Q: The target is an archaeal winged helix-turn-helix transcriptional regulator, possibly just one domain of it: MKSHSVKRGENRDREILKYLAEQDWPVTTEMVAEKLGVSWNTAQTRLYKLMAEGKVRGRRVGRQNQWILSKNAKVDI

The starting binder is a nanobody, numbered sequentially along its chain: EVQLLESGGGLVQPGGSLRLSCAASGRTSSIEAMGWFRQAPGKGREFVATINWSGGSAYYGDSVKGRFTISRDNSKNTAYLQMNSLRAEDTAVYYCAAAAVDVDSSDESEIYIYWGQGTQVTVSS

The predicted pose of the binder on its target:
């Protein structure tokens, strides 16, 4: 749900989650940064925050982290 | 596998300061980030701060920005939370968290969150 009163940081987090929800494949931190128009470091710190909140999952593939939505959002499978 | 042990909690007056420590043990070379969350009585767990293990980039929750500072000491595998200008609403159990790679995978490794058992911070006059 978008809200015009949402603080900028929270809007960025929601934007990441929406982007991940639209993808069929895991995305890298670089892809998130490019999609949001933010630095790699900004994308990385936000993705780790979201992961600690249980909203995303990450995997290490080679030297890159890949991210997907956690299946616990509205699905208990 | 990573184990986390928090310390440094206690009772402090409003306006005071505390420094929390979170010492990691086990497979600490697999840690990619550490952070702090807190839970006040009757509330959900709230994000406080996180720091990337490489490069040291940090991100803070809005309620603590400007008052709290997260840092790490690579030689001790320890993250710290310096809490200044403490308020009654900062009263909570503070939990350390670490994001670490699951090393039992071959070419693809899961990243997991590990949690400490928590340390109580009480801000009261």
């Amino acid at each position: 749900m978008k809200s015009h009163s949402v603080k900028r940081g929270e809007n960025r987090d929601r934007e990441i989650l929406k982007y991940l929800a639209e993808q069929d494949w895991p995305v890298t931190t670089e892809m998130v940064a490019e999609k949001l128009g933010v630095s790699w470091n900004t994308a990385q710190t936000r993705l780790y925050k979201l992961m600690a909140e249980g909203k995303v999952r990450g995997r290490r593939v080679g030297r890159q982290n890949q991210w997907i939505l956690s299946k616990n959002a509205k699905v208990d499978i | 596998e990573v184990q986390l042990l928090e310390s440094g909690g206690g009772l402090v007056q409003p306006g005071g300061s505390l420094r929390l420590s979170c010492a990691a043990s086990g497979r600490t070379s697999s840690i990619e980030a550490m952070g702090w969350f807190r839970q006040a009585p009757g509330k959900g767990r709230e994000f406080v701060a996180t720091i990337n293990w490489s490069g040291g980039s940090a991100y803070y929750g809005d309620s603590v920005k400007g008052r709290f500072t997260i840092s790490r000491d690579n030689s001790k595998n320890t993250a710290y939370l310096q809490m200044n200008s403490l308020r009654a609403e900062d009263t909570a159990v503070y939990y350390c968290a670490a994001a670490a790679v699951d090393v039992d995978s071959s070419d693809e490794s899961e990243i997991y969150i590990y949690w400490g058992q928590g340390t109580q911070v009480t801000v009261s006059s």

What is the site like?

A: On the target, it spans a helical surface bearing Asn41, Thr45, Tyr48, Lys49, Met51 and Ala52, strand residues Arg57 to Val61, Asn65 and Trp67, and Gly62 in a loop. The starting binder, our current lead, has no reliable placement there. Every structure and binding outcome here is a prediction, with no affinity measurement behind it.

Q: How does Ser109→Ala, in the binder's CDR3, affect recognition of the target?

A: Predicted recognition suffers. The substitution removes a hydroxyl, but neither version docks convincingly, so no contact explains the drop. The lead stays.

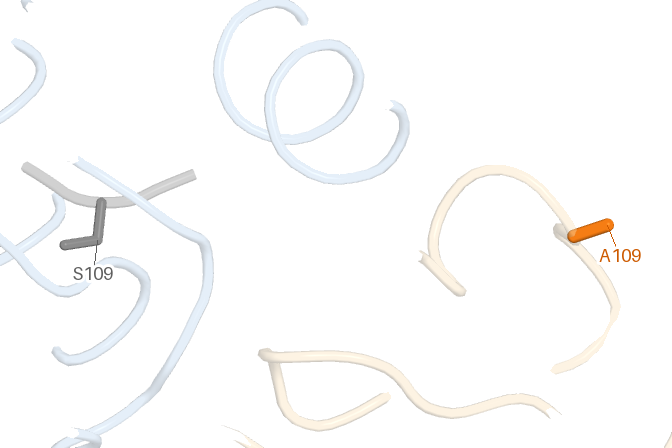
Ser109→Ala, with the old binder overlaid on the new pose, the old side chain gray and the new one orange; target residues, blue in these close-ups, are too distant to appear. Dashes in these pictures mark polar contacts in a single prediction; the description keeps to bonds found in a majority of the models.

Q: Give a verdict on Tyr59→Trp in CDR2 with Glu108→Trp in CDR3: tighter, looser or the same?

A: Looser, as modelled. Large aromatics offer more surface to bury, but this mutant still finds no dependable pose, and the pair is dropped.

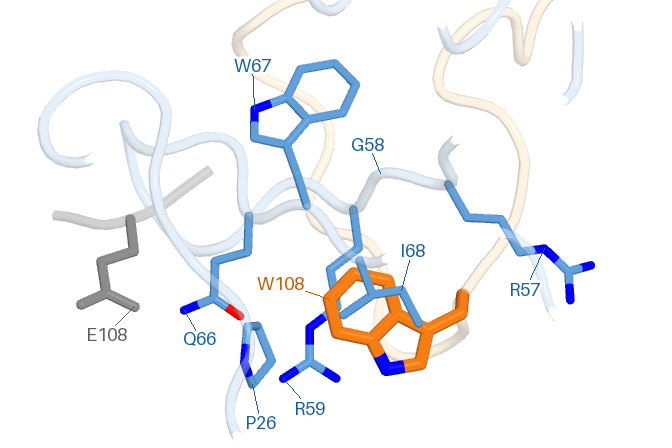
Glu108→Trp, old binder overlaid on the new pose, with target residues including Arg57, Arg59 and Trp67.

Q: Tell me what Ile111→Tyr in CDR3 does to affinity.

A: It lowers the predicted affinity. A branched aliphatic side chain becomes a bulkier, more polar ring, with the placement uncertain before and after. Ile111 stays.

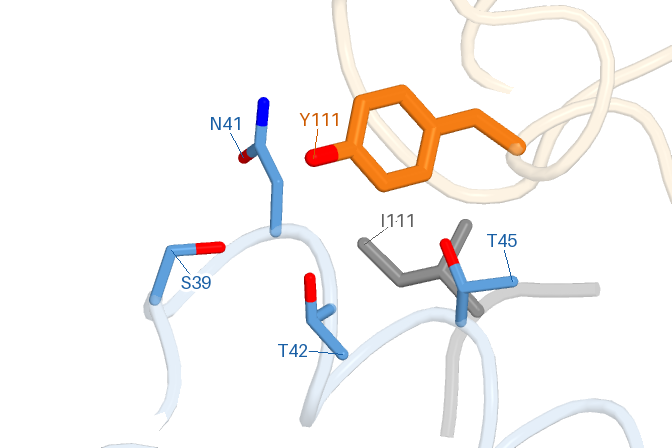
Ile111→Tyr, old binder overlaid on the new pose, with target Ser39, Asn41, Thr42 and Thr45.

Q: Do Tyr59→Gln and Ile111→Gln together help or harm?

A: They harm predicted binding. Both substitutions trade hydrophobic surface for polar amides. The docking remains unresolved, neither can be blamed separately, and neither is kept.

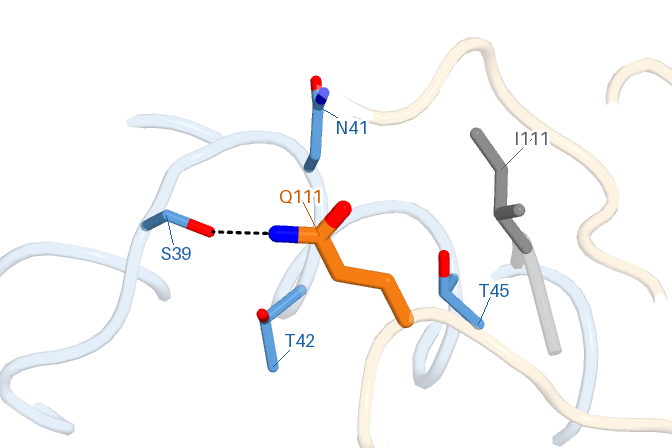
Ile111→Gln, old binder overlaid on the new pose, with target Ser39, Asn41, Thr42 and Thr45.

Q: Would Tyr112→Pro in CDR3 be a step backward?

A: Yes, computed binding worsens, and the lead stands. Proline restricts the backbone and removes an amide hydrogen, which might disturb the loop, but there is no trustworthy pose to check that against.

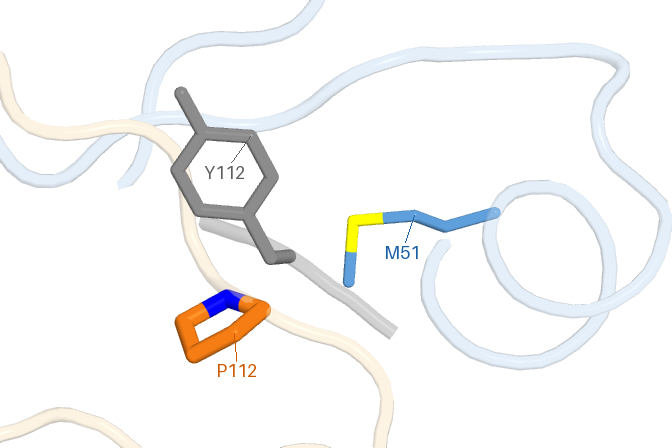
Tyr112→Pro, shown with target Met51.

Q: Does a mutant with Glu32→Gly in CDR1 and Ala99→Arg in CDR3 bind more tightly or more loosely than the current lead?

A: More loosely, by prediction, so it is set aside. The added positive charge might suit a site rich in arginine poorly, though that is speculation while the binder has no settled position.

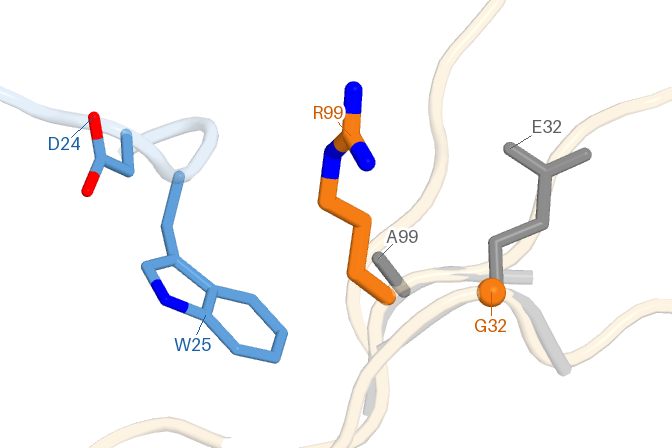
Glu32→Gly and Ala99→Arg, old binder overlaid on the new pose, with target Asp24 and Trp25.

Q: What do Ser109→Glu and Ile111→Val do to recognition?

A: Recognition is expected to suffer. Adding an acid and shortening a hydrophobic side chain leaves the pose as doubtful as before, with no contacts to interpret. The starting binder remains the lead.

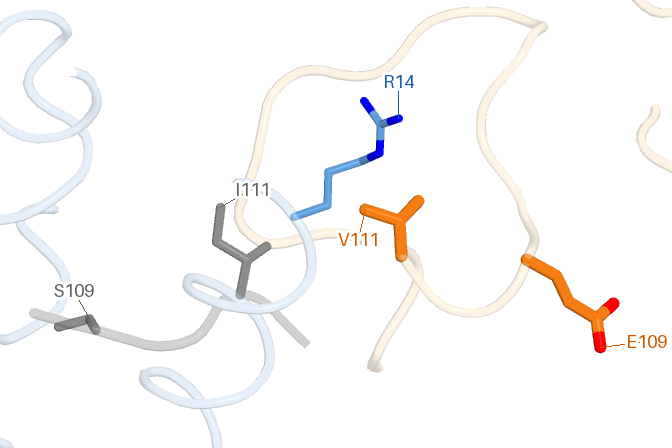
Ser109→Glu and Ile111→Val, old binder overlaid on the new pose, with target Arg14.

Q: Your verdict on Thr50→Leu in CDR2?

A: Far tighter, in the prediction. The binder now has a well-defined pose, in which Leu50 rests against the target's Thr45, Tyr48 and Lys49. Leucine is longer and less polar than threonine, and probably suits the nonpolar surface offered by a methyl group, an aromatic ring and a lysine's carbon chain. This mutant becomes the current lead.

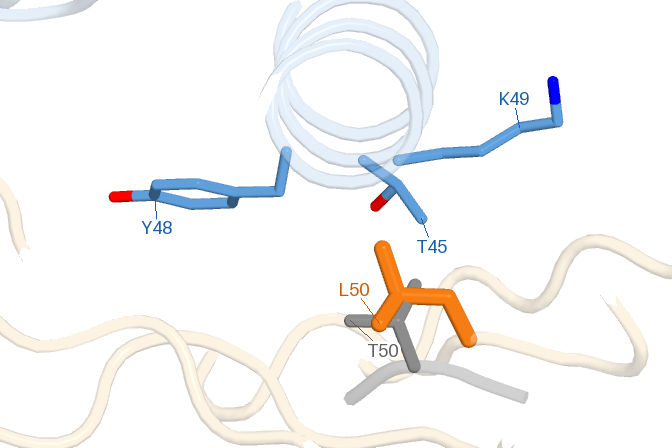
Thr50→Leu, shown with target Thr45, Tyr48 and Lys49.

Q: What does Tyr112→Val do to affinity?

A: It leaves predicted affinity about unchanged. Tyrosine only grazes the target's Met51, and valine does likewise, so the ring seems to add little. The lead keeps Tyr112.

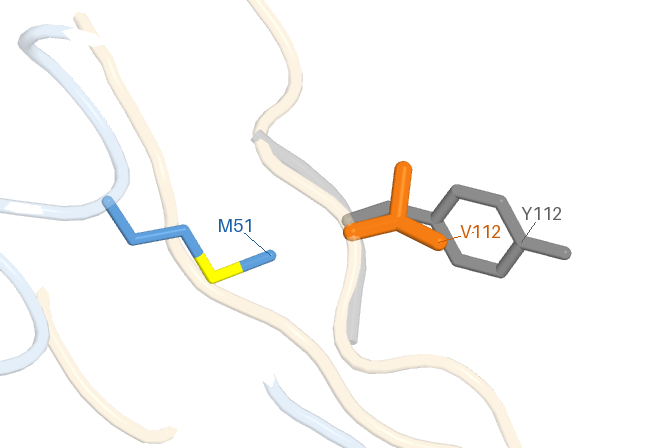
Tyr112→Val, shown with target Met51.

Q: Does Ile113→Val in CDR3 help or harm?

A: Neither, really, as computed. Both side chains lie against the target's Met51 and Ala52, and the binder's Tyr59 picks up a contact with target Lys49. The shorter side chain apparently covers this patch adequately, but the lead is unchanged.

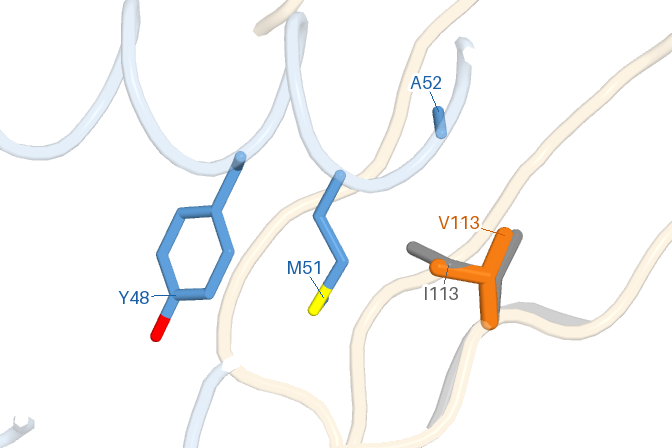
Ile113→Val, shown with target Tyr48, Met51 and Ala52.

Q: Would Ala99→Trp with Glu108→Arg be a step backward?

A: No, a predicted step forward, and this becomes the current lead. Ala99 already touches the target's Tyr48; tryptophan keeps that contact and adds a hydrogen bond to Tyr48's backbone. Arg108 stays against target Val61 but gives up the glutamate's salt bridge with target Arg59.

Elsewhere, the binder's Tyr59 gains contact with target Asn41, its Glu32 loses both packing and a hydrogen bond with Tyr48, and its framework Phe37 leaves target Glu53. The indole's broad surface and hydrogen bond may outweigh those losses, but neither substitution is isolated.

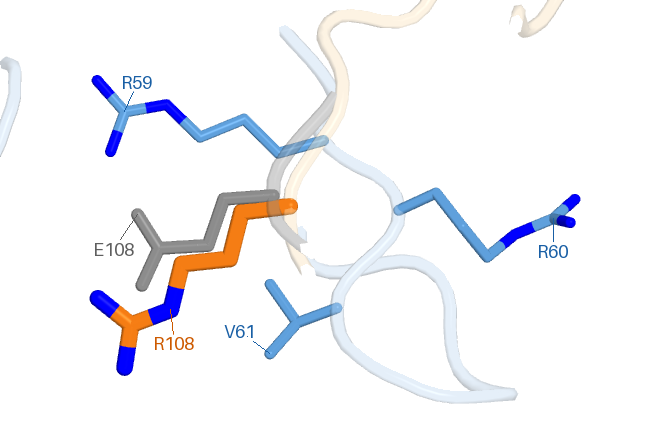
Glu108→Arg, shown with target Arg59, Arg60 and Val61.

Q: With Glu32→Lys and Trp99→Ser, is binding tighter or looser than the current lead's?

A: Neither; it is modelled to bind about as well. Glu32's salt bridge with target Arg60 disappears, as do Trp99's contacts with Tyr48, and neither replacement touches the target consistently. The binder adopts a different pose, however, so this says little about what those contacts are worth in the original one. The lead stays.

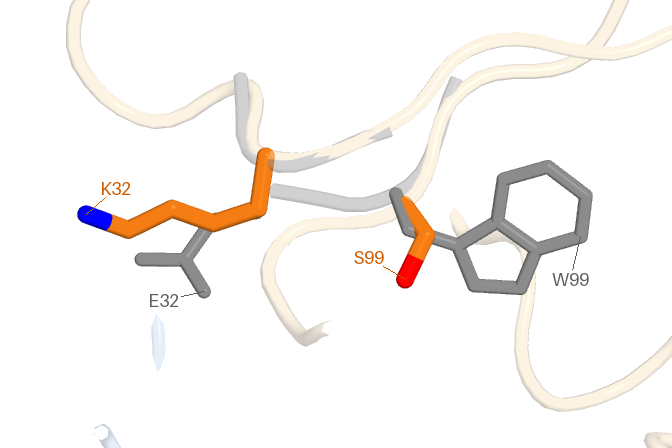
Glu32→Lys and Trp99→Ser, old binder overlaid on the new pose, with no target residue near enough to draw.

Q: How does Tyr112→Ala affect recognition?

A: Predicted recognition looks essentially the same. Even alanine brushes the target's Met51 as tyrosine does, suggesting that side-chain size matters little at this peripheral position. The substitution is not adopted.

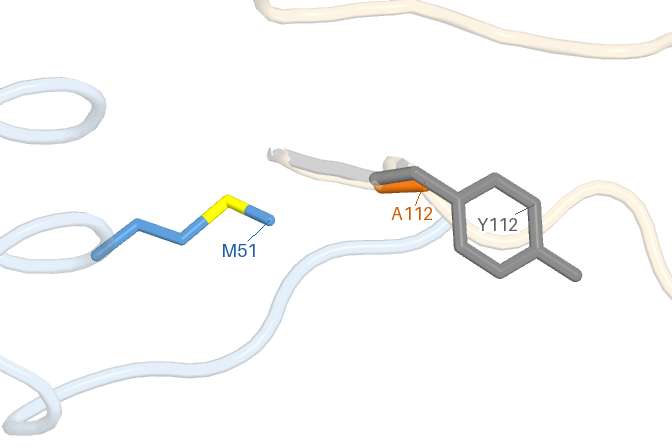
Tyr112→Ala, shown with target Met51.

Q: Tighter, looser or the same for Val101→Leu with Tyr112→Val, both in CDR3?

A: Tighter, as predicted, and both enter the current lead. Leu101 sits against the target's Arg60, as valine does, while position 112 still only skims Met51. Leucine's longer reach may cover more of the arginine's carbon chain. Tyr112→Val alone makes little difference in an earlier lead, which hints at Leu101, but the leucine is never tested by itself.

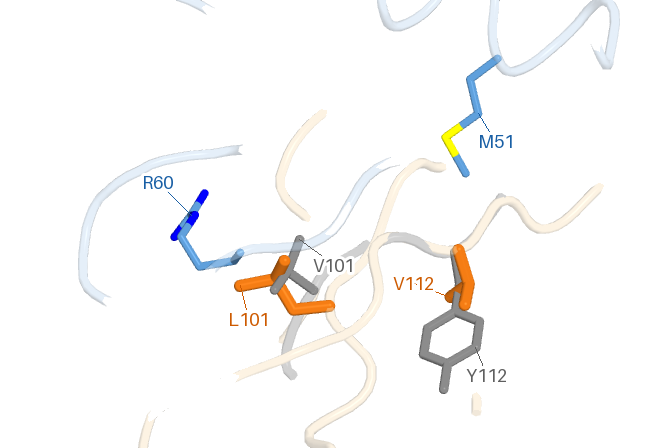
Val101→Leu and Tyr112→Val, shown with target Met51 and Arg60.

Q: Tell me what Leu101→Asn and Glu110→Ile, also in CDR3, do to affinity.

A: They lower predicted affinity sharply, and both are rejected. Asn101 hardly reaches the target's Arg60, where leucine makes solid contact. Glu110 lightly touches target Arg57, Gly58 and Arg59; isoleucine retains only faint contact with Gly58 and Arg59. The binder's Asp107 also loses its backbone hydrogen bond with target Gly62.

Losing nonpolar packing and a negative charge near arginines could both hurt, and the loop may sit less well along the strand. The blame cannot be divided between the substitutions.

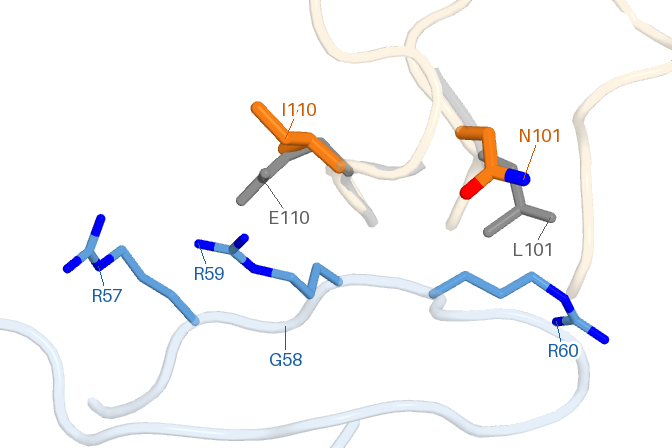
Leu101→Asn and Glu110→Ile, shown with target Arg57, Gly58, Arg59 and Arg60.

Q: Do Arg108→Thr and Val112→Tyr help or harm?

A: They harm computed binding, so the lead stands. In the lead, Arg108 lies close to the target's similarly charged Arg59. Threonine removes that apparent repulsion and contacts target Val61, while Tyr112 grazes Met51 just as valine does. These contacts do not explain the decline.

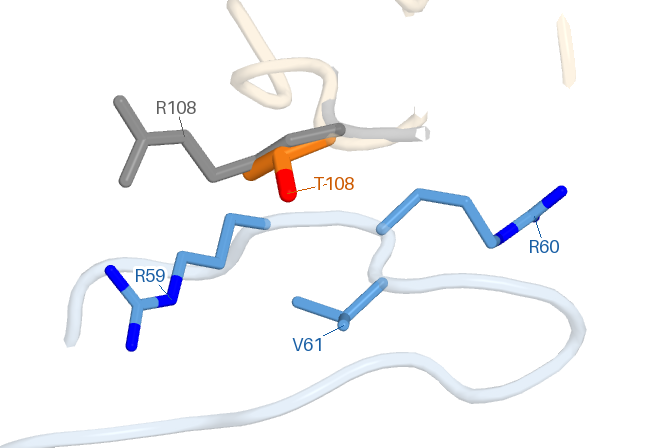
Arg108→Thr, shown with target Arg59, Arg60 and Val61.

Q: Would Ile111→Ala with Ile113→Val be a step backward?

A: Yes, predicted binding worsens, and neither is kept. Ile111 nestles among the target's Met51, Gly58, Arg59, Asn65 and Trp67. Alanine retains Met51, Gly58 and the backbone hydrogen bond with Gly58, but no longer reaches the rest. Val113 touches target Met51 as well as Ala52, and the binder's Trp99 gains Ala52.

Since Ile113→Val alone is about neutral in an earlier lead, an underfilled pocket around position 111 is the likelier cause.

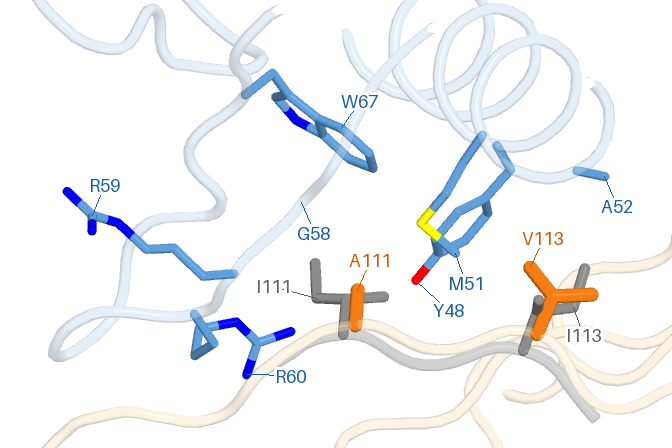
Ile111→Ala and Ile113→Val, shown with target residues including Met51, Ala52, Gly58, Arg59 and Trp67.

Q: Which design comes out best overall?

A: The one carrying Thr50→Leu, Ala99→Trp, Val101→Leu, Glu108→Arg and Tyr112→Val. It has a confidently modelled interface and is predicted to bind far better than the start.

Its sequence is: EVQLLESGGGLVQPGGSLRLSCAASGRTSSIEAMGWFRQAPGKGREFVALINWSGGSAYYGDSVKGRFTISRDNSKNTAYLQMNSLRAEDTAVYYCAAWALDVDSSDRSEIVIYWGQGTQVTVSS

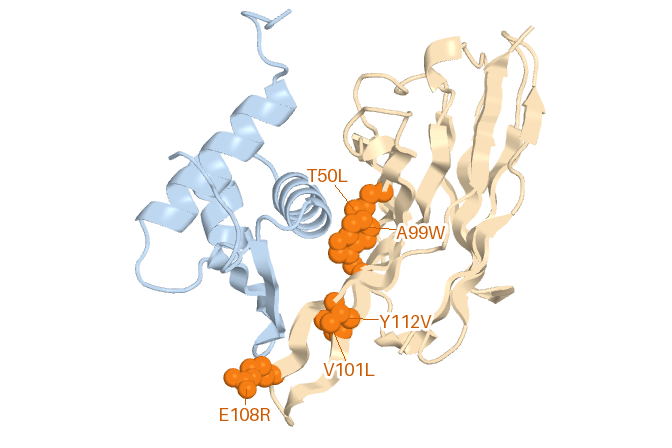
The whole final complex, with the target pale blue, the binder pale orange and side chains that differ from the start as orange spheres.

Q: What does this target want from a binder?

A: The predictions favor nonpolar cover for the target's helix. Binder Leu50 against Tyr48 has the clearest support, with Ala33 and Trp99 on the same residue and Trp99 hydrogen bonding to its backbone. The binder's Tyr59 meets target Thr45, its framework Phe47 meets Lys49, and its Phe37, Ile113 and Trp115 gather around Ala52.

Along the target's strand and adjoining loop, they favor backbone pairing: binder Asp107 with Gly62, Ser109 with Arg60, and Ile111 with Gly58. Position 111 appears to need an aliphatic side chain large enough to reach target Trp67. Target Arg60 is met by a hydrophobic leucine at binder position 101 and a salt bridge from Glu32.

Binder position 112 tolerates tyrosine, valine or alanine, and 113 accepts isoleucine or valine. The predictions argue against shrinking Ile111, or making 101 polar while replacing the acid at 110 with a hydrophobe. Charge matching alone is a poor guide, since the best design keeps Arg108 beside the target's Arg59.